# Shaping a nanobody against a Flavobacteriales monooxygenase

A tyrosine sits in a loop just ahead of a strand, offering a binder an aromatic ring to lean on and polar groups to hydrogen bond with. It belongs to our target, an antibiotic biosynthesis monooxygenase from Flavobacteriales, and the binder is a 125-residue nanobody. All structures and outcomes here are computed predictions, not measurements.

Target sequence: MITMQYTFAVPEGQKDAFEESWARVTEIYLHYSNSGGSRLWFEKSTGLYVALALWPSREAYDSREEHIPADNPELEKWGKAMTDTGYTLVEKRELIDRINLWK

Starting nanobody: EVQLQASGGGFVQPGGSLRLSCAASGYDLNSYGVGWFRQAPGKEREFVSAISRAGSNRTYYADSVKGRFTISRDNSKNTVYLQMNSLRAEDTATYYCAPTESFPGFGNESEYDYWGQGTQVTVSS

Structure prediction before any mutation:
Amino acid sequence: MITMQYTFAVPEGQKDAFEESWARVTEIYLHYSNSGGSRLWFEKSTGLYVALALWPSREAYDSREEHIPADNPELEKWGKAMTDTGYTLVEKRELIDRINLWK
Amino acid sequence: EVQLQASGGGFVQPGGSLRLSCAASGYDLNSYGVGWFRQAPGKEREFVSAISRAGSNRTYYADSVKGRFTISRDNSKNTVYLQMNSLRAEDTATYYCAPTESFPGFGNESEYDYWGQGTQVTVSS
Repeated sequence: MITMQYTFAVPEGQKDAFEESWARVTEIYLHYSNSGGSRLWFEKSTGLYVALALWPSREAYDSREEHIPADNPELEKWGKAMTDTGYTLVEKRELIDRINLWK
Repeated sequence: EVQLQASGGGFVQPGGSLRLSCAASGYDLNSYGVGWFRQAPGKEREFVSAISRAGSNRTYYADSVKGRFTISRDNSKNTVYLQMNSLRAEDTATYYCAPTESFPGFGNESEYDYWGQGTQVTVSS
């Protein structure tokens, strides 16, 4: 099990659009690509978004597009909507689970 | 880290063609989506085209190049190509390629890393 961490900077007027588009893209991965789930946080001290995405393995993460139908326009639609917010990917990290005490 | 090199630029007349290459050294480019971006002097870098990682077989194009440019990958040569046909003066720019682990059709350049040197394309009569 690996966790992908992302940090995003989002222009002030675009936060609602970012949250919606991020959620829709994430739902596509959850539905098709063996994602272990994701969560999005807003960090008040920095004004940045932080996301954690759970994947069974690096291979599952790397191949996540292969299971999405080629004629499914939702990934393009919501990916474009996400990009149109003007977000910037500030940081991406791969984390390895050590101890999990979440309920 | 992935290091990509764009090559194949040059001078060409309007209506002409060029093929750009994007090659990786030390890494398997087939594991990444690849995007082409371009930047003309005094302008911001703009998305041109992208191809998904090998196995996904998806291609994407900016509206300004659809029908004229074709992106492809040759997995055996660890190389991505951009075939540019029907070139116009407004296609004059430095062209860059970069890898991504994100969905390449989004066109967000912050999802692309390891920007190498570009290759100059000049379309002039």

Residues are numbered sequentially along each chain, without an antibody numbering scheme. At the start, the binder's CDR3 loop runs past that tyrosine, Tyr87, and the strand residues Thr88 and Leu89, and rests phenylalanines against the target's helices. CDR2 reaches the target's Asp62 and the loop around Ile68. Every substitution is in the binder, and each variant is compared with its parent, the best design so far.

## 1. Asn108Ile, Ser110Glu, Glu111Leu

Against the parent, this variant is at a large disadvantage in predicted binding. In the parent, Asn108 and Glu111 hydrogen bond to the target's Tyr87, and Ser110 to the backbone of Leu89. The variant has no reliable modelled pose, and with three CDR3 positions changed, none can be singled out.

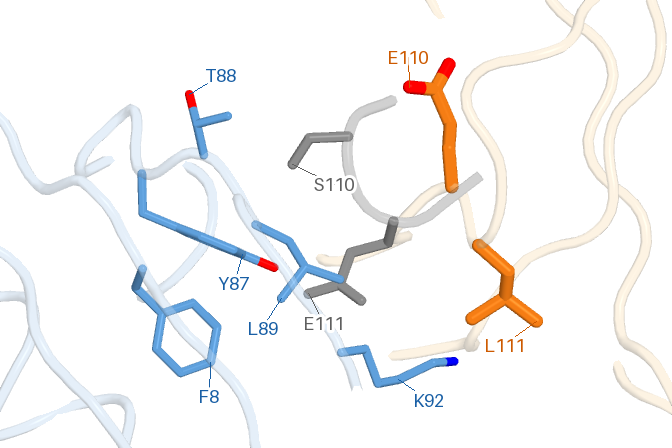
Ser110Glu and Glu111Leu laid onto the parent's pose near target Tyr87, Thr88 and Leu89, with old side chains gray, new ones orange and target residues blue. Dashes in these pictures mark polar contacts in a single prediction; the text goes by what most predictions agree on, which may be fewer bonds.

## 2. Ser110Asn

If Ser110Asn is introduced, predicted binding is severely impaired. Serine lies against the target's Thr88 and Leu89, bonding to the latter's backbone. Asparagine can also hydrogen bond, yet no convincing complex emerges, which suggests that only a very short side chain fits beside this strand.

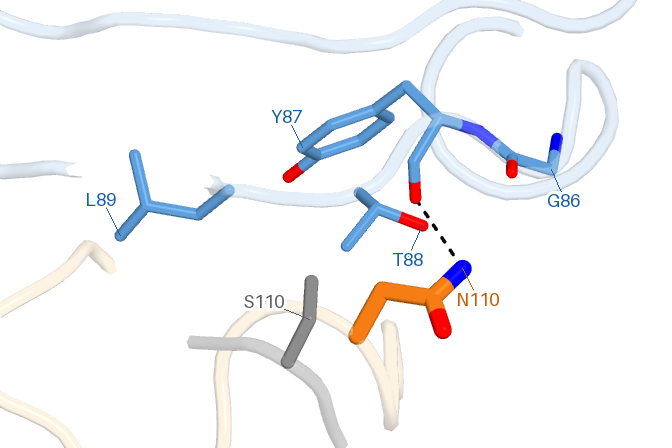
Ser110Asn beside target Tyr87, Thr88 and Leu89.

## 3. Asn108Phe, Ser110Asn, Glu111Leu

These substitutions render the binder far less sticky in the prediction. The residues lining the target's Tyr87 to Leu89 are all replaced, and the pose becomes uncertain. Ser110Asn does that alone, so we learn little about the other two.

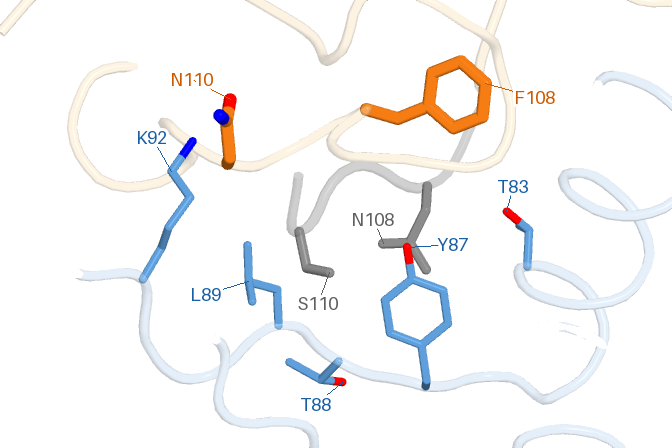
Ser110Asn and Asn108Phe laid onto the parent's pose near target Thr83, Tyr87 and Leu89.

## 4. Phe103Met, Gly107Lys, Glu111Tyr

Should this trio be adopted, the target is expected to be held much more weakly. In the parent, Phe103 rests on the target's Glu65 and Leu75, Gly107 grazes Thr83, and Glu111 bonds to Tyr87. Without a dependable new pose, the loss cannot be apportioned.

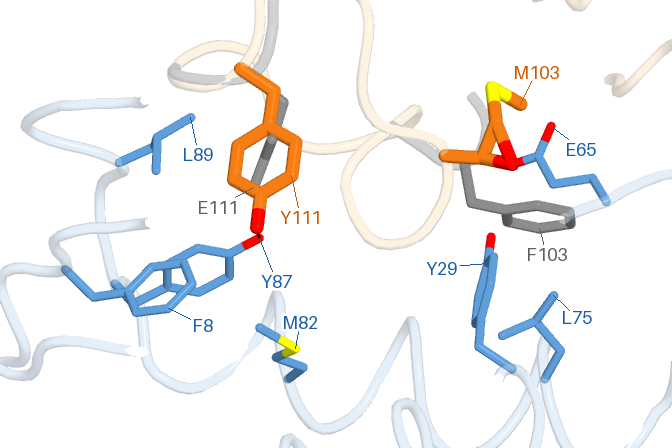
Glu111Tyr and Phe103Met among target Glu65, Leu75, Tyr87 and Leu89.

## 5. Arg58Gln, Ser102Arg

Versus the parent, this variant is predicted to bind far better. In CDR2, the binder's Arg58 hydrogen bonded to the backbone of target Glu65, Ile68 and Pro69. Gln58 gives up Glu65, adds the backbone of Asp71 and Asn72, and packs on Leu75 as well as Ile68. Its amide both donates and accepts hydrogen bonds, which plausibly suits an exposed loop backbone.

In CDR3, Ser102 only brushed the target's Arg64, whereas Arg102 makes a backbone hydrogen bond there and lays its long side chain on Tyr6 and Phe8. The pose shifts: binder Ser56 and Asn57 engage target Glu65 and Ala70, Phe103 leaves its old partners, and Glu101 loses its salt bridge to the target's own Arg58. Both substitutions carry forward, with their separate contributions unknown.

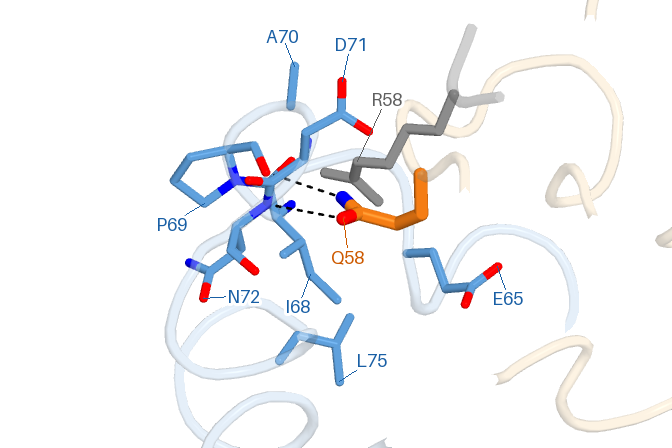
Arg58Gln beside target Ile68, Pro69, Asp71, Asn72 and Leu75.

## 6. Asn108Gly

Set against the new parent, Asn108Gly leaves the parent far ahead in computed binding. Asparagine packs on the target's Tyr87 and bonds to its backbone. Glycine yields no trustworthy pose, perhaps because it removes that packing and loosens the loop.

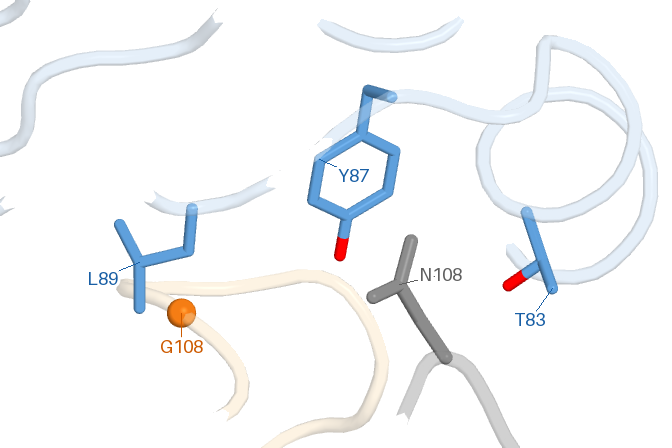
Asn108Gly laid onto the parent's pose near target Thr83, Tyr87 and Leu89.

## 7. Thr59Asn, Phe106Asn

If this pair is introduced, the predicted verdict is impairment. Asn59 keeps threonine's hydrogen bonds to the target's Asp71. Phe106, however, spread across helix residues Glu76, Gly79, Lys80 and Thr83, and Asn106 offers only a backbone hydrogen bond to Thr83. Binder Glu101 also loses its salt bridge to Lys92. The missing ring is the likelier cause, since a helical glycine leaves a flat patch to cover, but it is not tested alone.

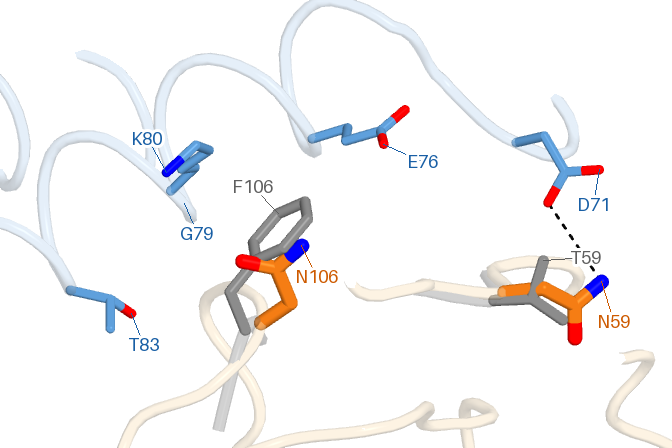
Phe106Asn and Thr59Asn with target Asp71, Glu76, Gly79, Lys80 and Thr83.

## 8. Asn108Trp

Asn108Trp makes the modelled binder much less sticky toward the target. Asparagine's contacts with target Tyr87 give way to no clear pose at all. Tryptophan has ample surface for packing, but is probably too bulky for this spot.

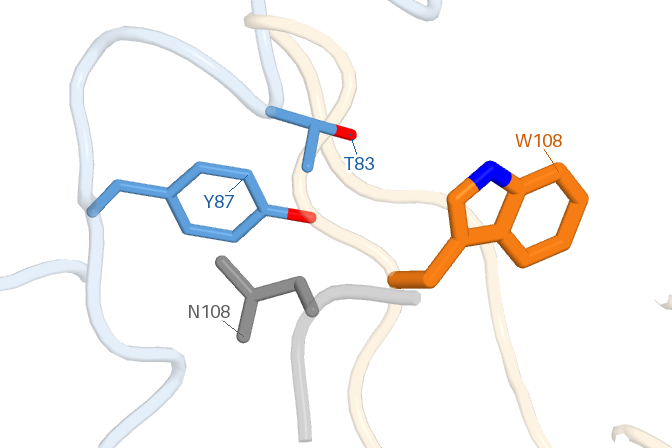
Asn108Trp laid onto the parent's pose beside target Thr83 and Tyr87.

## 9. Ser31Arg, Phe103Leu, Pro104Ser

Should these three be adopted, the target is predicted to be held more tightly. Ser31 in CDR1 had no steady contact, while Arg31 forms a salt bridge with the target's Asp62, despite lying near the positive target Arg58. Phe103 packed on Gly79 and Met82; Leu103 merely skims Tyr29 and Glu65, and Ser104 takes up Met82, where proline had no lasting partner.

Elsewhere, binder Tyr60 settles on Glu76 and Glu101 regains its bridge to Arg58, although Asp113 loses one to Lys92 and Arg102 its backbone bond to Arg64. The gain belongs to the set, and all three carry forward.

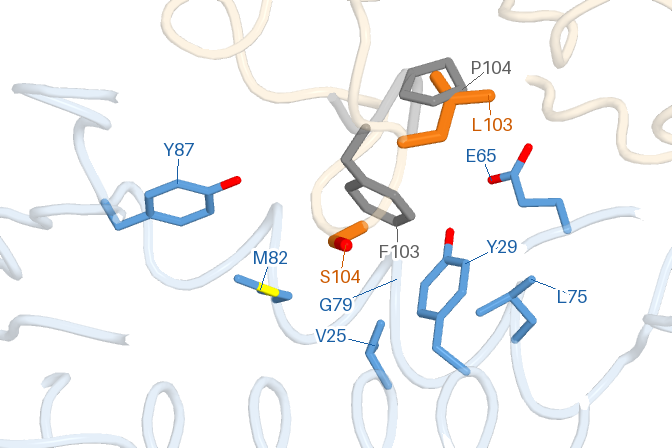
Phe103Leu and Pro104Ser among target Tyr29, Glu65, Gly79 and Met82.

## 10. Glu111His

Versus the parent, Glu111His binds far worse in the model. Glutamate hydrogen bonds to the target's Tyr87 and packs along it and Leu89. Histidine produces no settled pose; its shorter, stiffer side chain may be a poor stand-in for a carboxylate on a flexible stem.

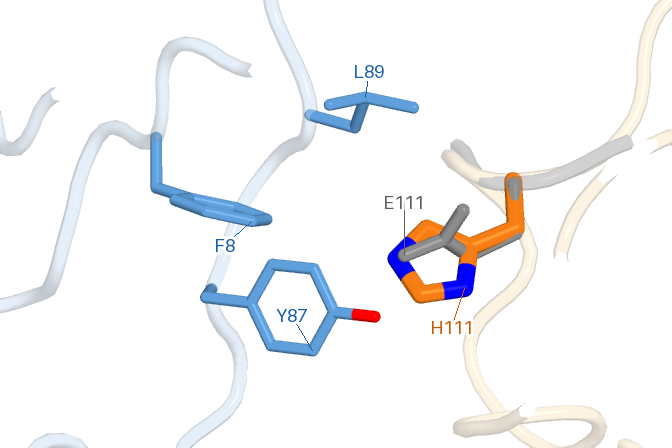
Glu111His laid onto the parent's pose near target Phe8, Tyr87 and Leu89.

## 11. Phe106Tyr, Asn108Gly

Between this variant and its parent, the predicted advantage goes heavily to the parent. Tyr106 keeps only the target's Lys80 from phenylalanine's helix patch, and Gly108 trades Tyr87 for a backbone bond to Thr83. Binder Tyr60 and Ser104 lose their packing too. Asn108Gly was costly alone in variant 6, so the tyrosine's share is uncertain.

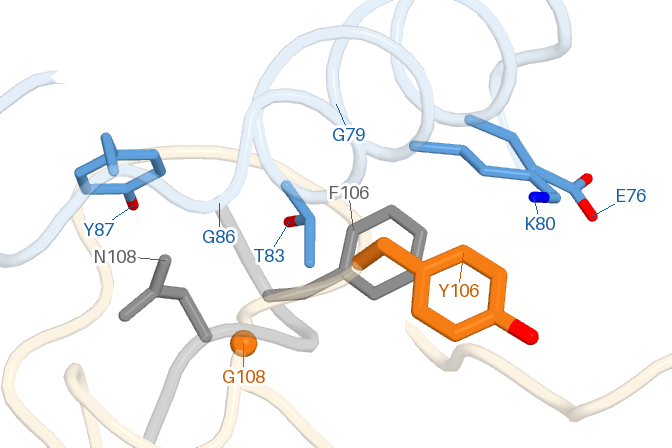
Phe106Tyr and Asn108Gly with target Gly79, Lys80, Thr83 and Tyr87.

## 12. Glu101Ser

With Glu101Ser, the computed verdict is severe impairment. Glutamate forms salt bridges with the target's Arg58 and Lys92, and its backbone bonds to Arg64. Serine has neither the charge nor the reach for those bridges, a likely reason that no credible pose remains.

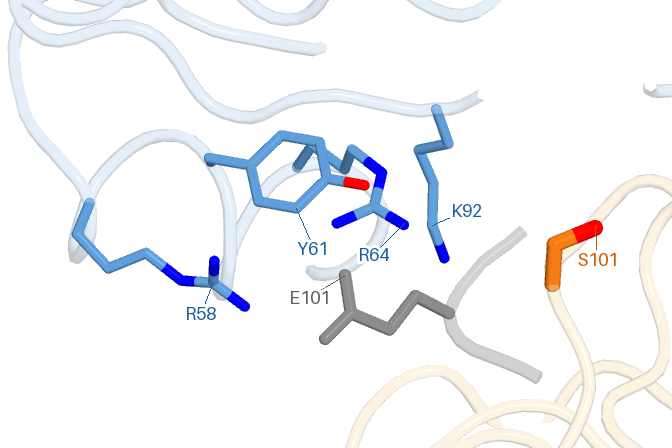
Glu101Ser laid onto the parent's pose among target Arg58, Arg64 and Lys92.

## 13. Gln58Arg, Ser104Pro

Restoring these two starting residues leaves the binder far less sticky by prediction. The binder's Arg58 keeps the backbone bond to target Pro69 but loses those to Asp71 and Asn72, and neighboring Asn57 lets go of that loop. Pro104 packs on Val25 and Tyr29 instead of Met82, and binder Arg53 loses its salt bridge to Asp62. A loosened CDR2 may explain much of this, though either reversion could contribute.

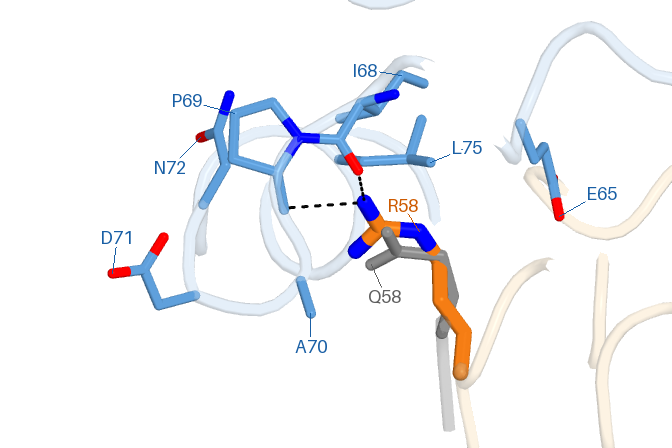
Gln58Arg beside target Ile68, Pro69, Asp71, Asn72 and Leu75.

## 14. Gly105Asn, Gly107Gln, Asn108Tyr

Should these be adopted, the expected hold on the target is much weaker. Gly105 skims the target from Gly79 to Tyr87, Gly107 bonds to Thr83 through its backbone, and Asn108 rests on Tyr87. Enlarging all three may crowd a close-fitting turn, but the model offers no firm pose to check this against.

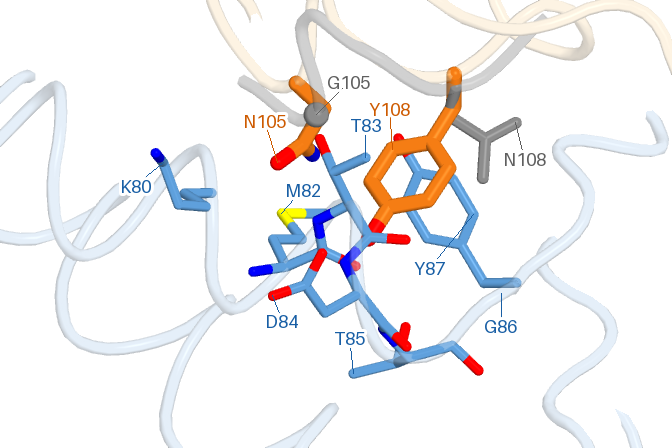
Asn108Tyr and Gly105Asn laid onto the parent's pose near target Met82, Thr83 and Tyr87.

## 15. Ser104Ala, Phe106Met, Ser110Gln

Compared with the parent, this variant is predicted to bind far worse. It alters the residues touching the target's Met82, the Gly79 patch and Leu89, and its placement is unresolved. Gln110 echoes the enlargement in variant 2, though the other substitutions may also matter.

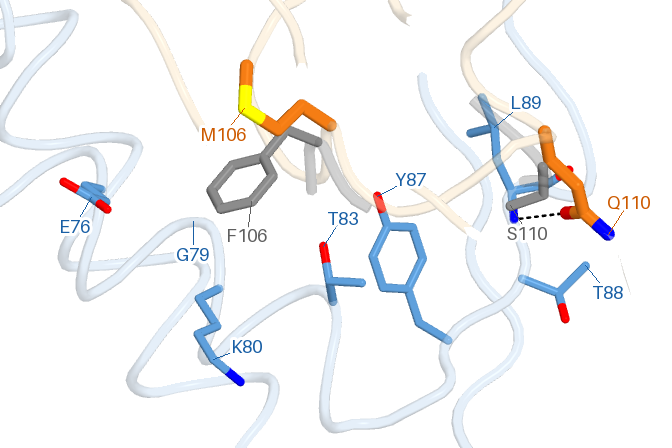
Phe106Met and Ser110Gln with target Gly79, Lys80, Thr88 and Leu89.

## 16. Ser56Gly, Gln58Gly

This pair falls far behind the parent in modelled binding. Ser56 bonded to the target's Glu65, and Gln58 to the backbone of Pro69, Asp71 and Asn72; the glycines only graze Ala70. Binder Asn57 and Arg53 lose their links to Asp71 and Asp62, and new CDR3 contacts do not compensate. CDR2 appears to need side chains to grip this loop.

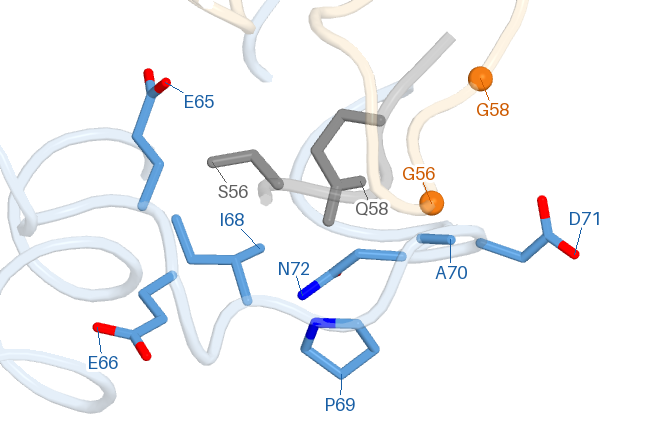
Gln58Gly and Ser56Gly beside target Glu65, Pro69, Ala70, Asp71 and Asn72.

## 17. Asn108Ile

If Asn108Ile is introduced alone, predicted binding improves. Isoleucine gives up asparagine's hydrogen bond but packs on the target's Thr83 and Gly86 as well as Tyr87, while the backbone of binder Gly105 gains a bond to Tyr87. Given the glycine and tryptophan results, the position seems to reward a medium-sized side chain that fills the space. The substitution carries forward. It was also in variant 1, so that loss probably came from its companions or the earlier parent.

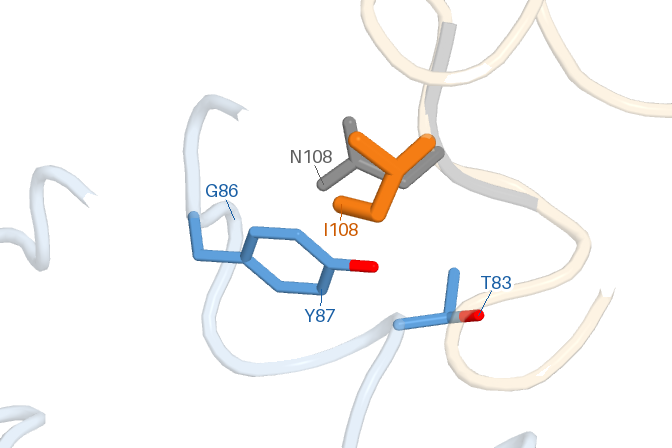
Asn108Ile against target Thr83, Gly86 and Tyr87.

## 18. Glu111Arg

Glu111Arg renders the binder far less sticky in the model, with no well-defined pose. Arginine is long enough to reach the target's Tyr87 and Leu89, but it reverses glutamate's charge and cannot accept a hydrogen bond. Together with histidine's result, this suggests that the carboxylate itself matters.

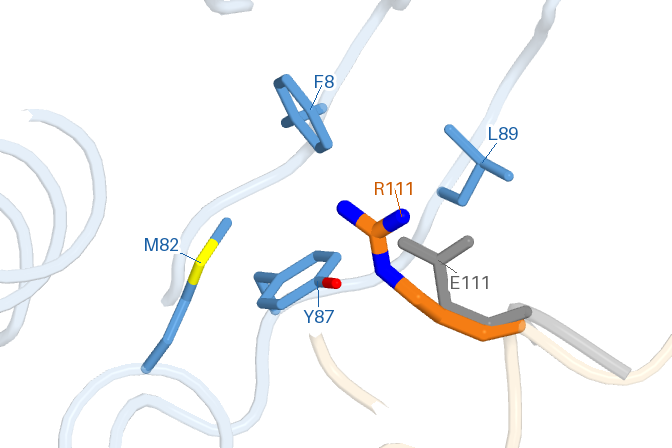
Glu111Arg laid onto the parent's pose near target Phe8, Tyr87 and Leu89.

## What this target wants

The best design is variant 17, which carries Ser31Arg, Arg58Gln, Ser102Arg, Phe103Leu, Pro104Ser and Asn108Ile. It has a confidently modelled interface and is predicted to bind far better than the start.

Final nanobody: EVQLQASGGGFVQPGGSLRLSCAASGYDLNRYGVGWFRQAPGKEREFVSAISRAGSNQTYYADSVKGRFTISRDNSKNTVYLQMNSLRAEDTATYYCAPTERLSGFGIESEYDYWGQGTQVTVSS

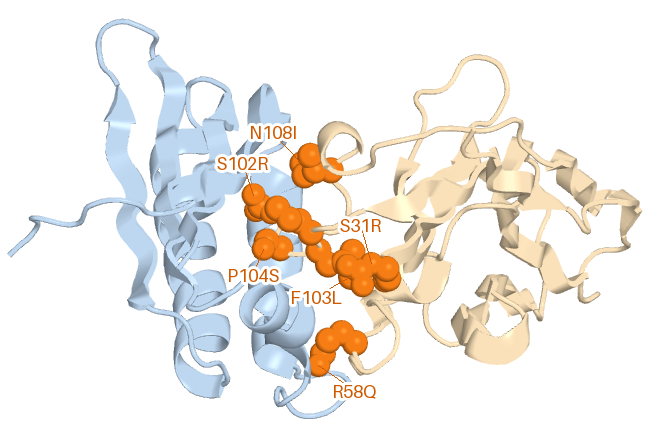
The final complex, with the target pale blue, the binder pale orange and the side chains that differ from the start as orange spheres.

In CDR3, the predictions favor a close fit around the target's Tyr87: a medium-sized hydrophobe at binder position 108, a small serine at 110 and glutamate at 111. They also favor an acid at 101 to pair with target Arg58 and Lys92.

Other preferences rest on grouped substitutions and are less certain. These are phenylalanine at 106 over the target's Gly79, glycines at 105 and 107, arginine at 102 on Tyr6 and Phe8, and serine at 104 on Met82. Outside CDR3, the predictions favor glutamine at 58 for the target backbone from Pro69 to Asn72, and arginines at 31 and 53 facing Asp62.

They disfavor enlarging position 110, replacing either glutamate, putting glycine or a large ring at 108, and stripping side chains from CDR2.